Mutating a minibinder against the restriction alleviation protein Lar

The surface that the binder covered on Lar, a restriction alleviation protein from Lachnospiraceae, ran from a helical stretch near the N terminus to neighbouring beta strands and mixed nonpolar, polar and charged side chains. The binder was an 88-residue miniprotein, and each variant was made from the best design up to that point, called the current lead. All structures and effects described here were computed from models of the interface, and none was measured.

The target sequence, possibly a single domain of the protein, was: MRKEWIDIIPQIANDFDSIHQIKCPNCGKNEMEYIYIGDKKTKIGYLQIWCNECLKGIYVSRAVAPQNARFVTYDDDLKNIVPKYEFIEG

The starting binder was: NNYVTVDMDDDGAEVALNLDGKVVDEEYFGSGDIDIKEIAERAYDYAKFAESVNKDVTIFVVSSDSDALDEMESYLEDLGLDVQIFNI

Folding the sequences together gives this model.
């Protein structure tokens, strides 16, 4: 199951709209979401990917937000954007 | 959707070529002989193959090993490739 979650990373990085076509590896629902969080100027930061149905997800501790990605800065309040989800164990 | 993935962990590495949303070739490297340069050169070969069929690819590198990510990124950039790294 962790491999299936990791494989979502390049799919999203390559094509952000693909998130709408990916079923959650844990529950099978089409409820996946992502966000890049980072420095406003450099875009260096991290990436979170989760399922809004079962509240499982992965945390990518280093990622650089590409152009046109769903992106917020470190100054933004994430609690209205990112729910409390449980990390998938490797 | 055309890209190359490099997935490195303690058990080894996998390099895969994705063309039009499908894995068309892949190679595994065992944990006992992980060589960052050899892995990077395989990713380069995949990128050159994609180029030969008029497809540009980004190299996506995924690992929990931050030092391996830094070394792989540096080598791939020196080879002229478009690279994004992801620390998991």
């Amino acid at each position: 199951m962790r491999k299936e979650w990791i494989d979502i990373i390049p799919q999203i990085a390559n094509d952000f709209d693909s998130i709408h076509q990916i079923k959650c590896p844990n529950c099978g629902k089409n409820e996946m979401e992502y966000i890049y969080i980072g420095d406003k100027k450099t875009k260096i930061g991290y990436l979170q990917i989760w399922c809004n149905e079962c509240l499982k997800g992965i945390y990518v501790s280093r990622a650089v937000a590409p152009q046109n990605a769903r992106f917020v800065t470190y100054d933004d309040d994430l609690k209205n954007i990112v729910p409390k989800y449980e990390f998938i164990e490797g | 959707n055309n890209y190359v993935t490099v997935d490195m962990d303690d058990d080894g590495a996998e390099v895969a070529l994705n063309l039009d949303g499908k894995v068309v070739d892949e190679e595994y490297f065992g944990s006992g002989d992980i060589d960052i340069k050899e892995i990077a050169e395989r990713a380069y070969d995949y990128a050159k193959f994609a180029e030969s069929v008029n497809k540009d690819v980004t190299i996506f590198v995924v690992s929990s090993d931050s030092d391996a990510l830094d070394e792989m990124e540096s080598y791939l950039e020196d080879l002229g490739l478009d690279v994004q790294i992801f620390n998991i």

The first variant carried D70Q in the binder's second helix, where the aspartate formed a salt bridge with target R62. The mutation was predicted to be strongly affinity-reducing. Q70 found no steady partner, and binder S66 lost its hydrogen bond to the same arginine. A neutral amide probably could not replace the carboxylate's attraction to this positive side chain.

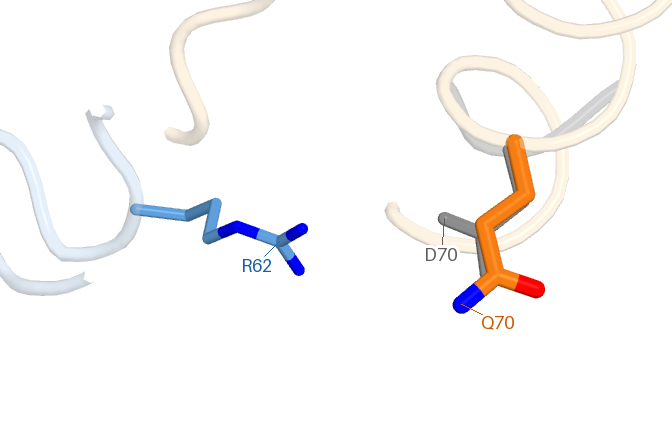
Binder mutation D70Q beside target R62, with the old side chain in gray, the new one in orange and the target in blue. Each close-up shows one of several predicted models, with close polar atoms joined by dashes; the text goes by what most predictions agree on, which may be fewer bonds.

I85V shortened a residue in the binder's fifth strand that grazed target R62 and A63. Compared with the current lead, the variant showed essentially no change in predicted affinity and was not kept. V85 rested against target R62, which gained a salt bridge with binder E73 but lost its hydrogen bond with binder S66. These changes may have offset each other.

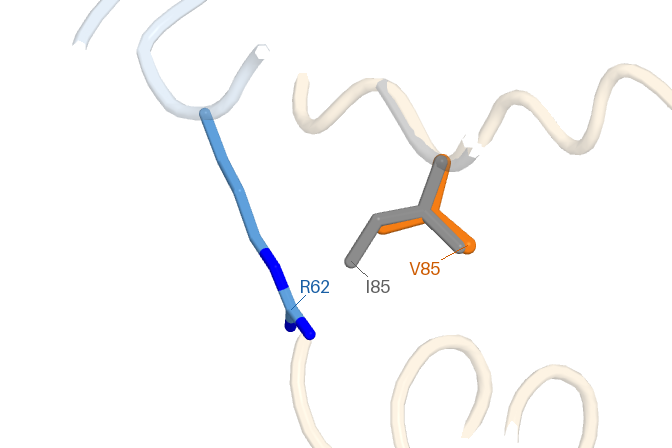
Binder mutation I85V beside target R62.

L69A, in the second helix, was combined with Q84N, in the fifth strand. The leucine had lightly touched target R62, and the glutamine target A13 and P66. The variant's modelled affinity was far lower than the current lead's. Neither shorter residue held a contact, and the hydrogen bond from binder S66 disappeared, although binder V62 now met target I9. Either mutation could have been responsible.

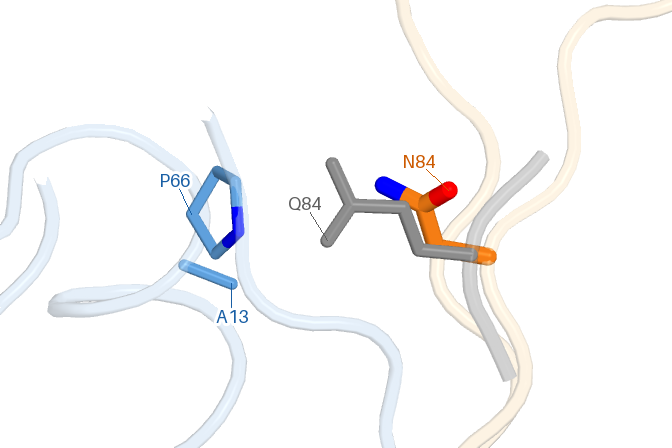
Binder mutation Q84N near target A13 and P66.

I85V returned alongside N87V in the same strand. Whereas I85 only brushed the target, N87 paired its backbone with target S61 and R62 and lay against the arginine. Against the current lead, this variant lost heavily on predicted affinity. Its placement on the target was too uncertain for contacts to be read. Since I85V alone had been neutral, suspicion fell on N87V or the combination.

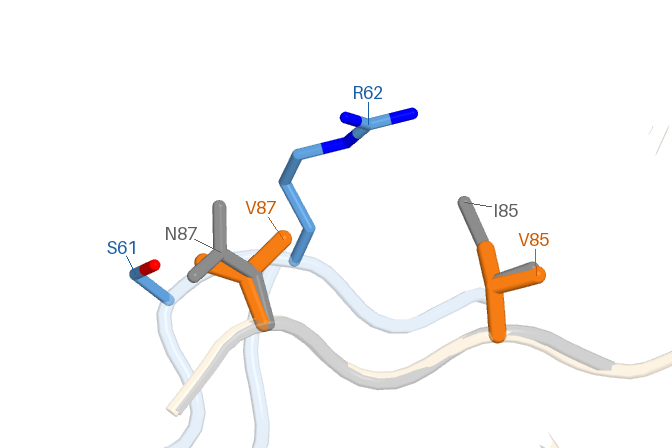
Binder mutations N87V and I85V, laid onto the earlier design's pose, with target S61 and R62.

D7T replaced a first-strand aspartate that formed a salt bridge with target K3. For this binder, the mutation was computed to be binding-neutral, and the starting design remained the current lead. T7 made no lasting contact, suggesting that the bridge was dispensable, perhaps because binder E14 also paired with that lysine.

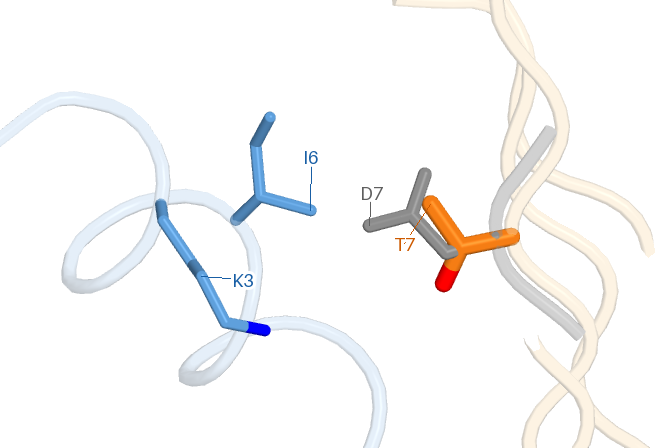
Binder mutation D7T with target K3 and I6.

N2S altered a first-strand residue in marginal contact with target N14. It was predicted to be affinity-enhancing, and the variant became the current lead. The serine touched N14 just as faintly, so the contacts did not explain the gain.

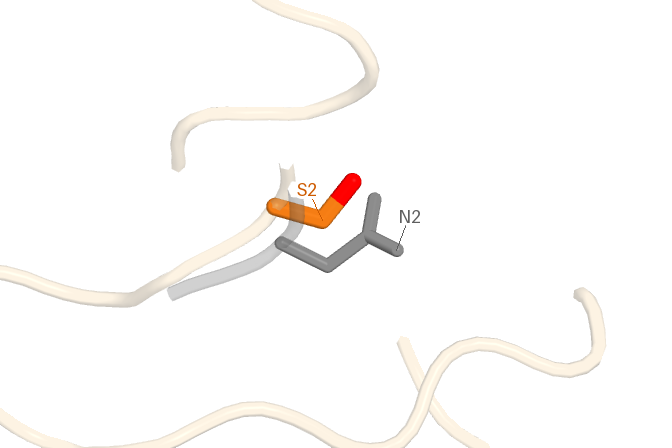
Binder mutation N2S, with no target residue near enough to be drawn.

Q84I put a branched hydrocarbon where the binder's glutamine had skimmed target A13, Y36 and P66. In comparison to the current lead, the variant showed a large loss of predicted affinity. I84 had no stable contact with the target, possibly because it lacked glutamine's reach or polar tip.

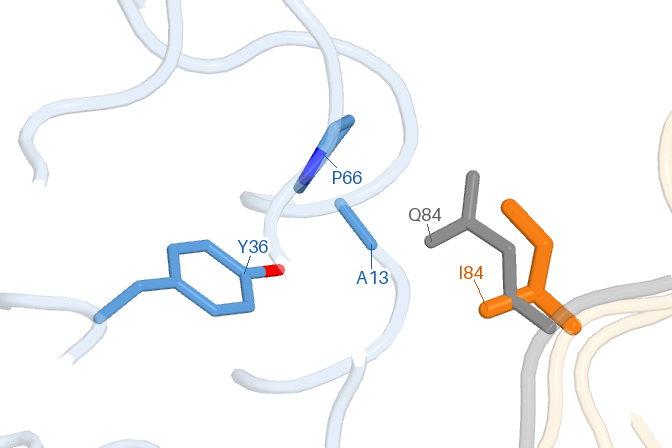
Binder mutation Q84I with target A13, Y36 and P66.

L69M and Q84M placed flexible methionines at the binder positions that lightly touched target R62 and the target's A13, Y36 and P66, respectively. In the model, affinity appeared lower than that of the current lead. M69 still only grazed the arginine, while M84 settled against the proline. The contacts offered no clear reason for the loss, and the two mutations could not be separated.

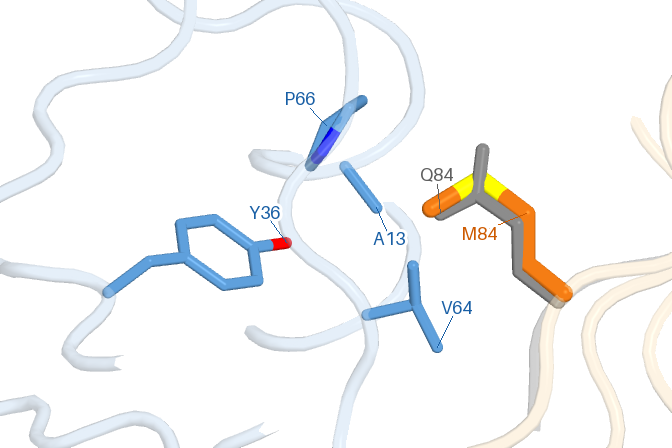
Binder mutation Q84M with target A13, Y36, V64 and P66.

V62I, in the binder's fourth strand, came together with N87E. The valine had scarcely reached target I6, and the asparagine made the backbone pairing with target S61 and R62. The variant won on predicted affinity and replaced the current lead, carrying both mutations forward. Binder I62 packed against target I6 and P10. E87 preserved the pairing and added a salt bridge to target R62, which also gained a backbone hydrogen bond with binder S66. Fuller nonpolar packing and a second acid beside the arginine were both plausible causes, but neither was tested alone.

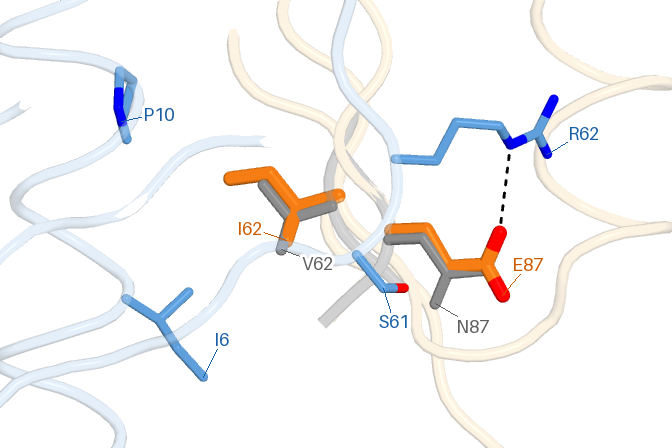
Binder mutations N87E and V62I with target I6, P10, S61 and R62.

D70Y exchanged the helix aspartate, still bridged to target R62, for an aromatic residue. For this binder, the mutation was expected to hinder binding. Y70 lay against the arginine and hydrogen-bonded to it, but the salt bridge at this position and the backbone hydrogen bond of binder S66 were gone. As with glutamine, a neutral side chain seemed a poor substitute for the charge.

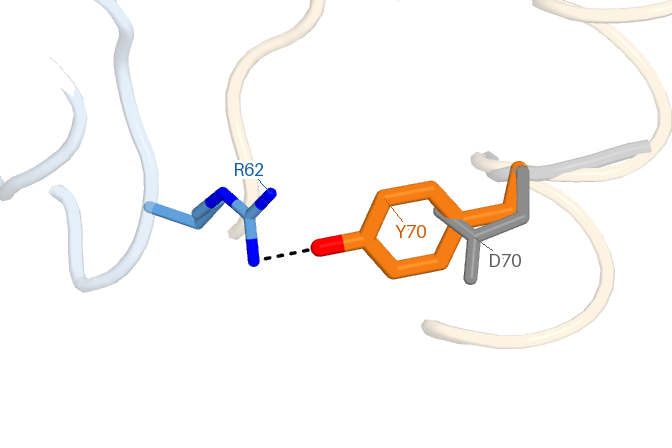
Binder mutation D70Y beside target R62.

D70R and E87D changed both binder acids that formed salt bridges with target R62. The pair was computed to be affinity-reducing. R70 brought a positive charge close to the target arginine, D87 retained the backbone pairing without the salt bridge, and binder S66 lost its backbone hydrogen bond. Charge repulsion and aspartate's shorter reach may both have contributed.

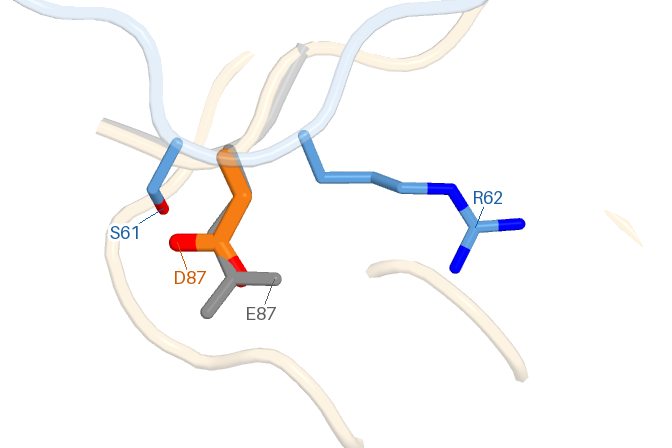
Binder mutation E87D with target S61 and R62.

I62P and E87A replaced the isoleucine lying on target I6 and P10 and the glutamate engaging target S61 and R62. Relative to the current lead, the variant showed a large loss of modelled affinity. The binder took up a different position, in which neither new residue held the target. Proline lacks a backbone amide hydrogen and may have disturbed the fourth strand, while alanine could form no salt bridge.

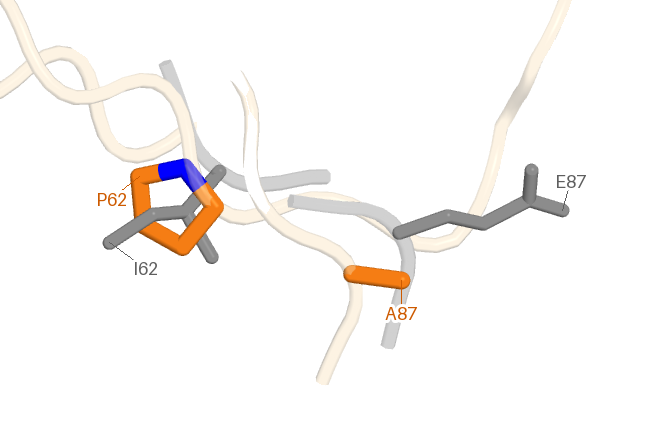
Binder mutations E87A and I62P, with the old binder laid onto the new pose and no target residue near enough to be drawn.

Y3W and F86K altered two aromatic residues of the binder. Y3, in the first strand, rested on target P10 and N14, while F86, in the fifth, sat among target I9, A13, L47, V60 and A63. Predicted affinity was lower than for the current lead. The binder was again placed differently, with neither W3 nor K86 in steady contact. Burying lysine in that nonpolar patch would probably have been costly, though the bulkier tryptophan may also have mattered.

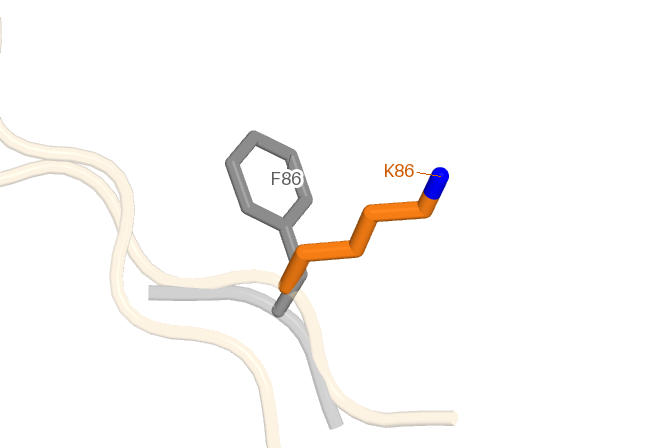
Binder mutation F86K, with the old binder laid onto the new pose and no target residue near enough to be drawn.

Y3H and F86Q replaced the same two rings, one on the target helix and one in the nonpolar patch. Against the current lead, the variant lost by a wide margin on computed affinity. H3 retained only target P10, and Q86 only target I9. Binder N1 and S2 gained contacts around target Q11 and N14, while binder S66 lost its backbone hydrogen bond. The new contacts apparently could not make up for the missing aromatic packing.

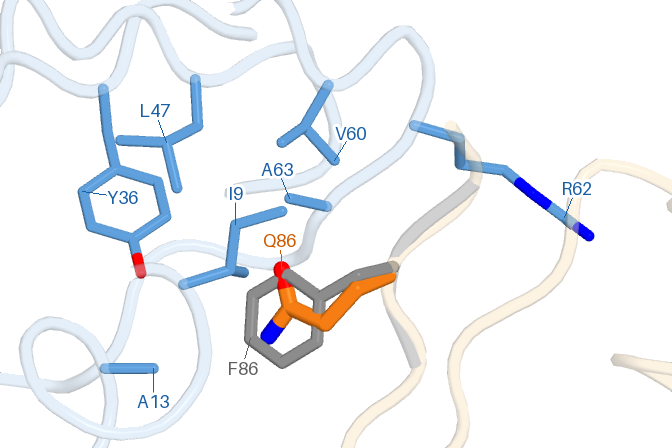
Binder mutation F86Q among target I9, A13, Y36, L47, V60, R62 and A63.

I88V trimmed the binder's C-terminal residue, which leaned on target I6. The mutation was predicted to leave binding about the same and was not adopted. V88 lay against target V60 instead, seemingly trading one nonpolar contact for a comparable one.

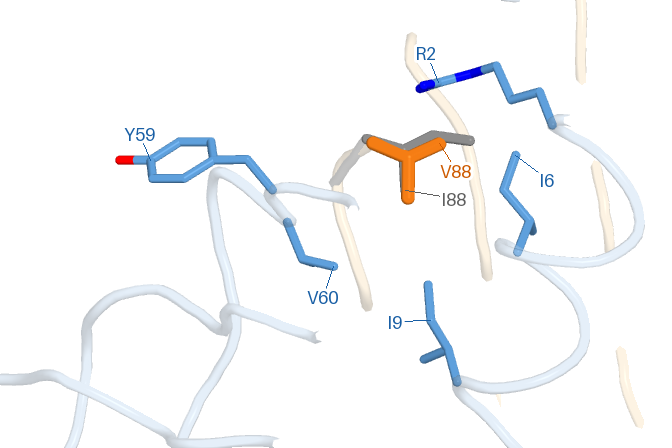
Binder mutation I88V with target R2, I6, I9, Y59 and V60.

F60Y and F86W enlarged two binder phenylalanines. F60, in the fourth strand, covered target P10, A13 and N14, and F86 occupied the adjoining nonpolar patch. Together the mutations were predicted to be strongly affinity-reducing. No reliable arrangement of the complex emerged. The added hydroxyl or the larger ring may not have fitted, but there were no contacts with which to check this.

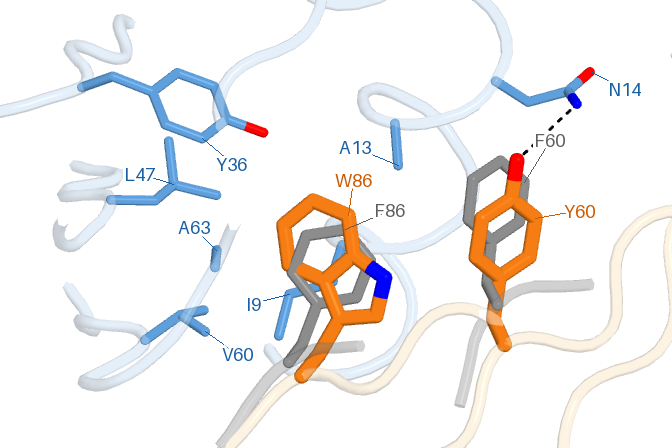
Binder mutations F86W and F60Y with target I9, A13, N14, Y36, L47, V60 and A63.

N1Q lengthened the binder's N-terminal residue, which hydrogen-bonded to target N14, and I62L reshaped the side chain on target I6 and P10. In comparison to the current lead, the variant showed a gain in predicted affinity, and both mutations were kept. Q1 hydrogen-bonded to target N14, S18 and the backbone of Q11, and lay along Q11 and D15. Binder L62 shifted its packing to target I9. Glutamine's longer reach may have helped, as may leucine's different branching.

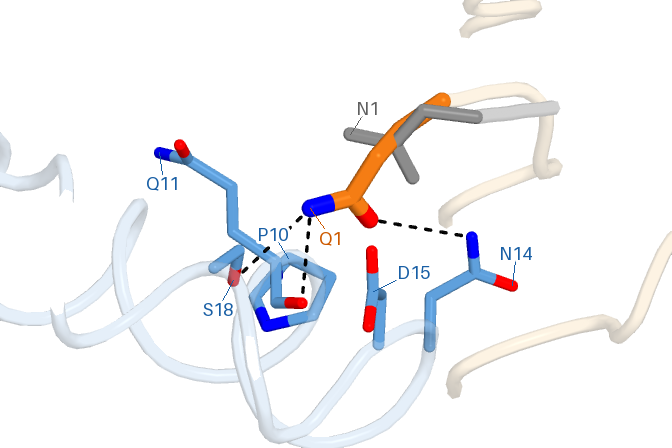
Binder mutation N1Q with target P10, Q11, N14, D15 and S18.

This variant was the best overall. It carried N1Q, N2S, V62L and N87E, had a confidently modelled interface, and was predicted to bind far better than the starting design.

Its sequence was: QSYVTVDMDDDGAEVALNLDGKVVDEEYFGSGDIDIKEIAERAYDYAKFAESVNKDVTIFVLSSDSDALDEMESYLEDLGLDVQIFEI

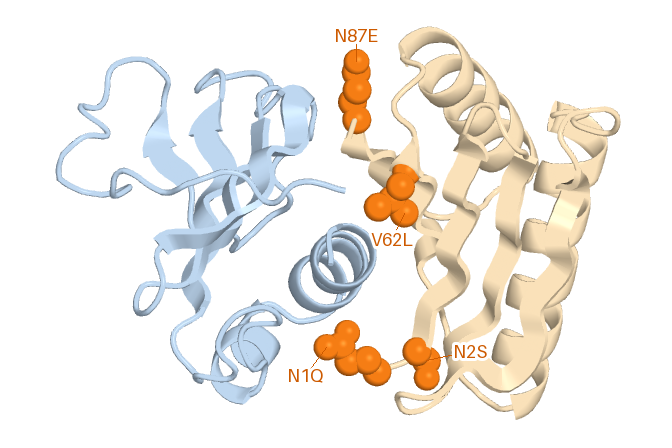
The whole final complex, with the target in pale blue, the binder in pale orange and the side chains that differ from the start as orange spheres.

Taken together, the predictions favored a binder that covered the target's nonpolar patch and offered negative charge to target R62. Binder F86 carried the packing between the target's helix and strands, supported by F60, Y3 and T5 along the helix, leucine or isoleucine at position 62, and isoleucine or valine at 88. The arginine was best served by aspartate at binder position 70 and glutamate at 87, with the backbone at 87 paired to the target strand and binder S66 adding hydrogen bonds. At the rim, the preferred design had glutamine at binder positions 1 and 84 and serine at 2, whereas the acid at 7 appeared optional. The predictions argued against neutral residues at binder position 70 and isoleucine at 84. With less certainty, because these mutations came in pairs, they also disfavored arginine at 70, proline at 62, valine, alanine or aspartate at 87, polar or larger residues at 86, and the replacements tried for binder Y3, F60 and L69.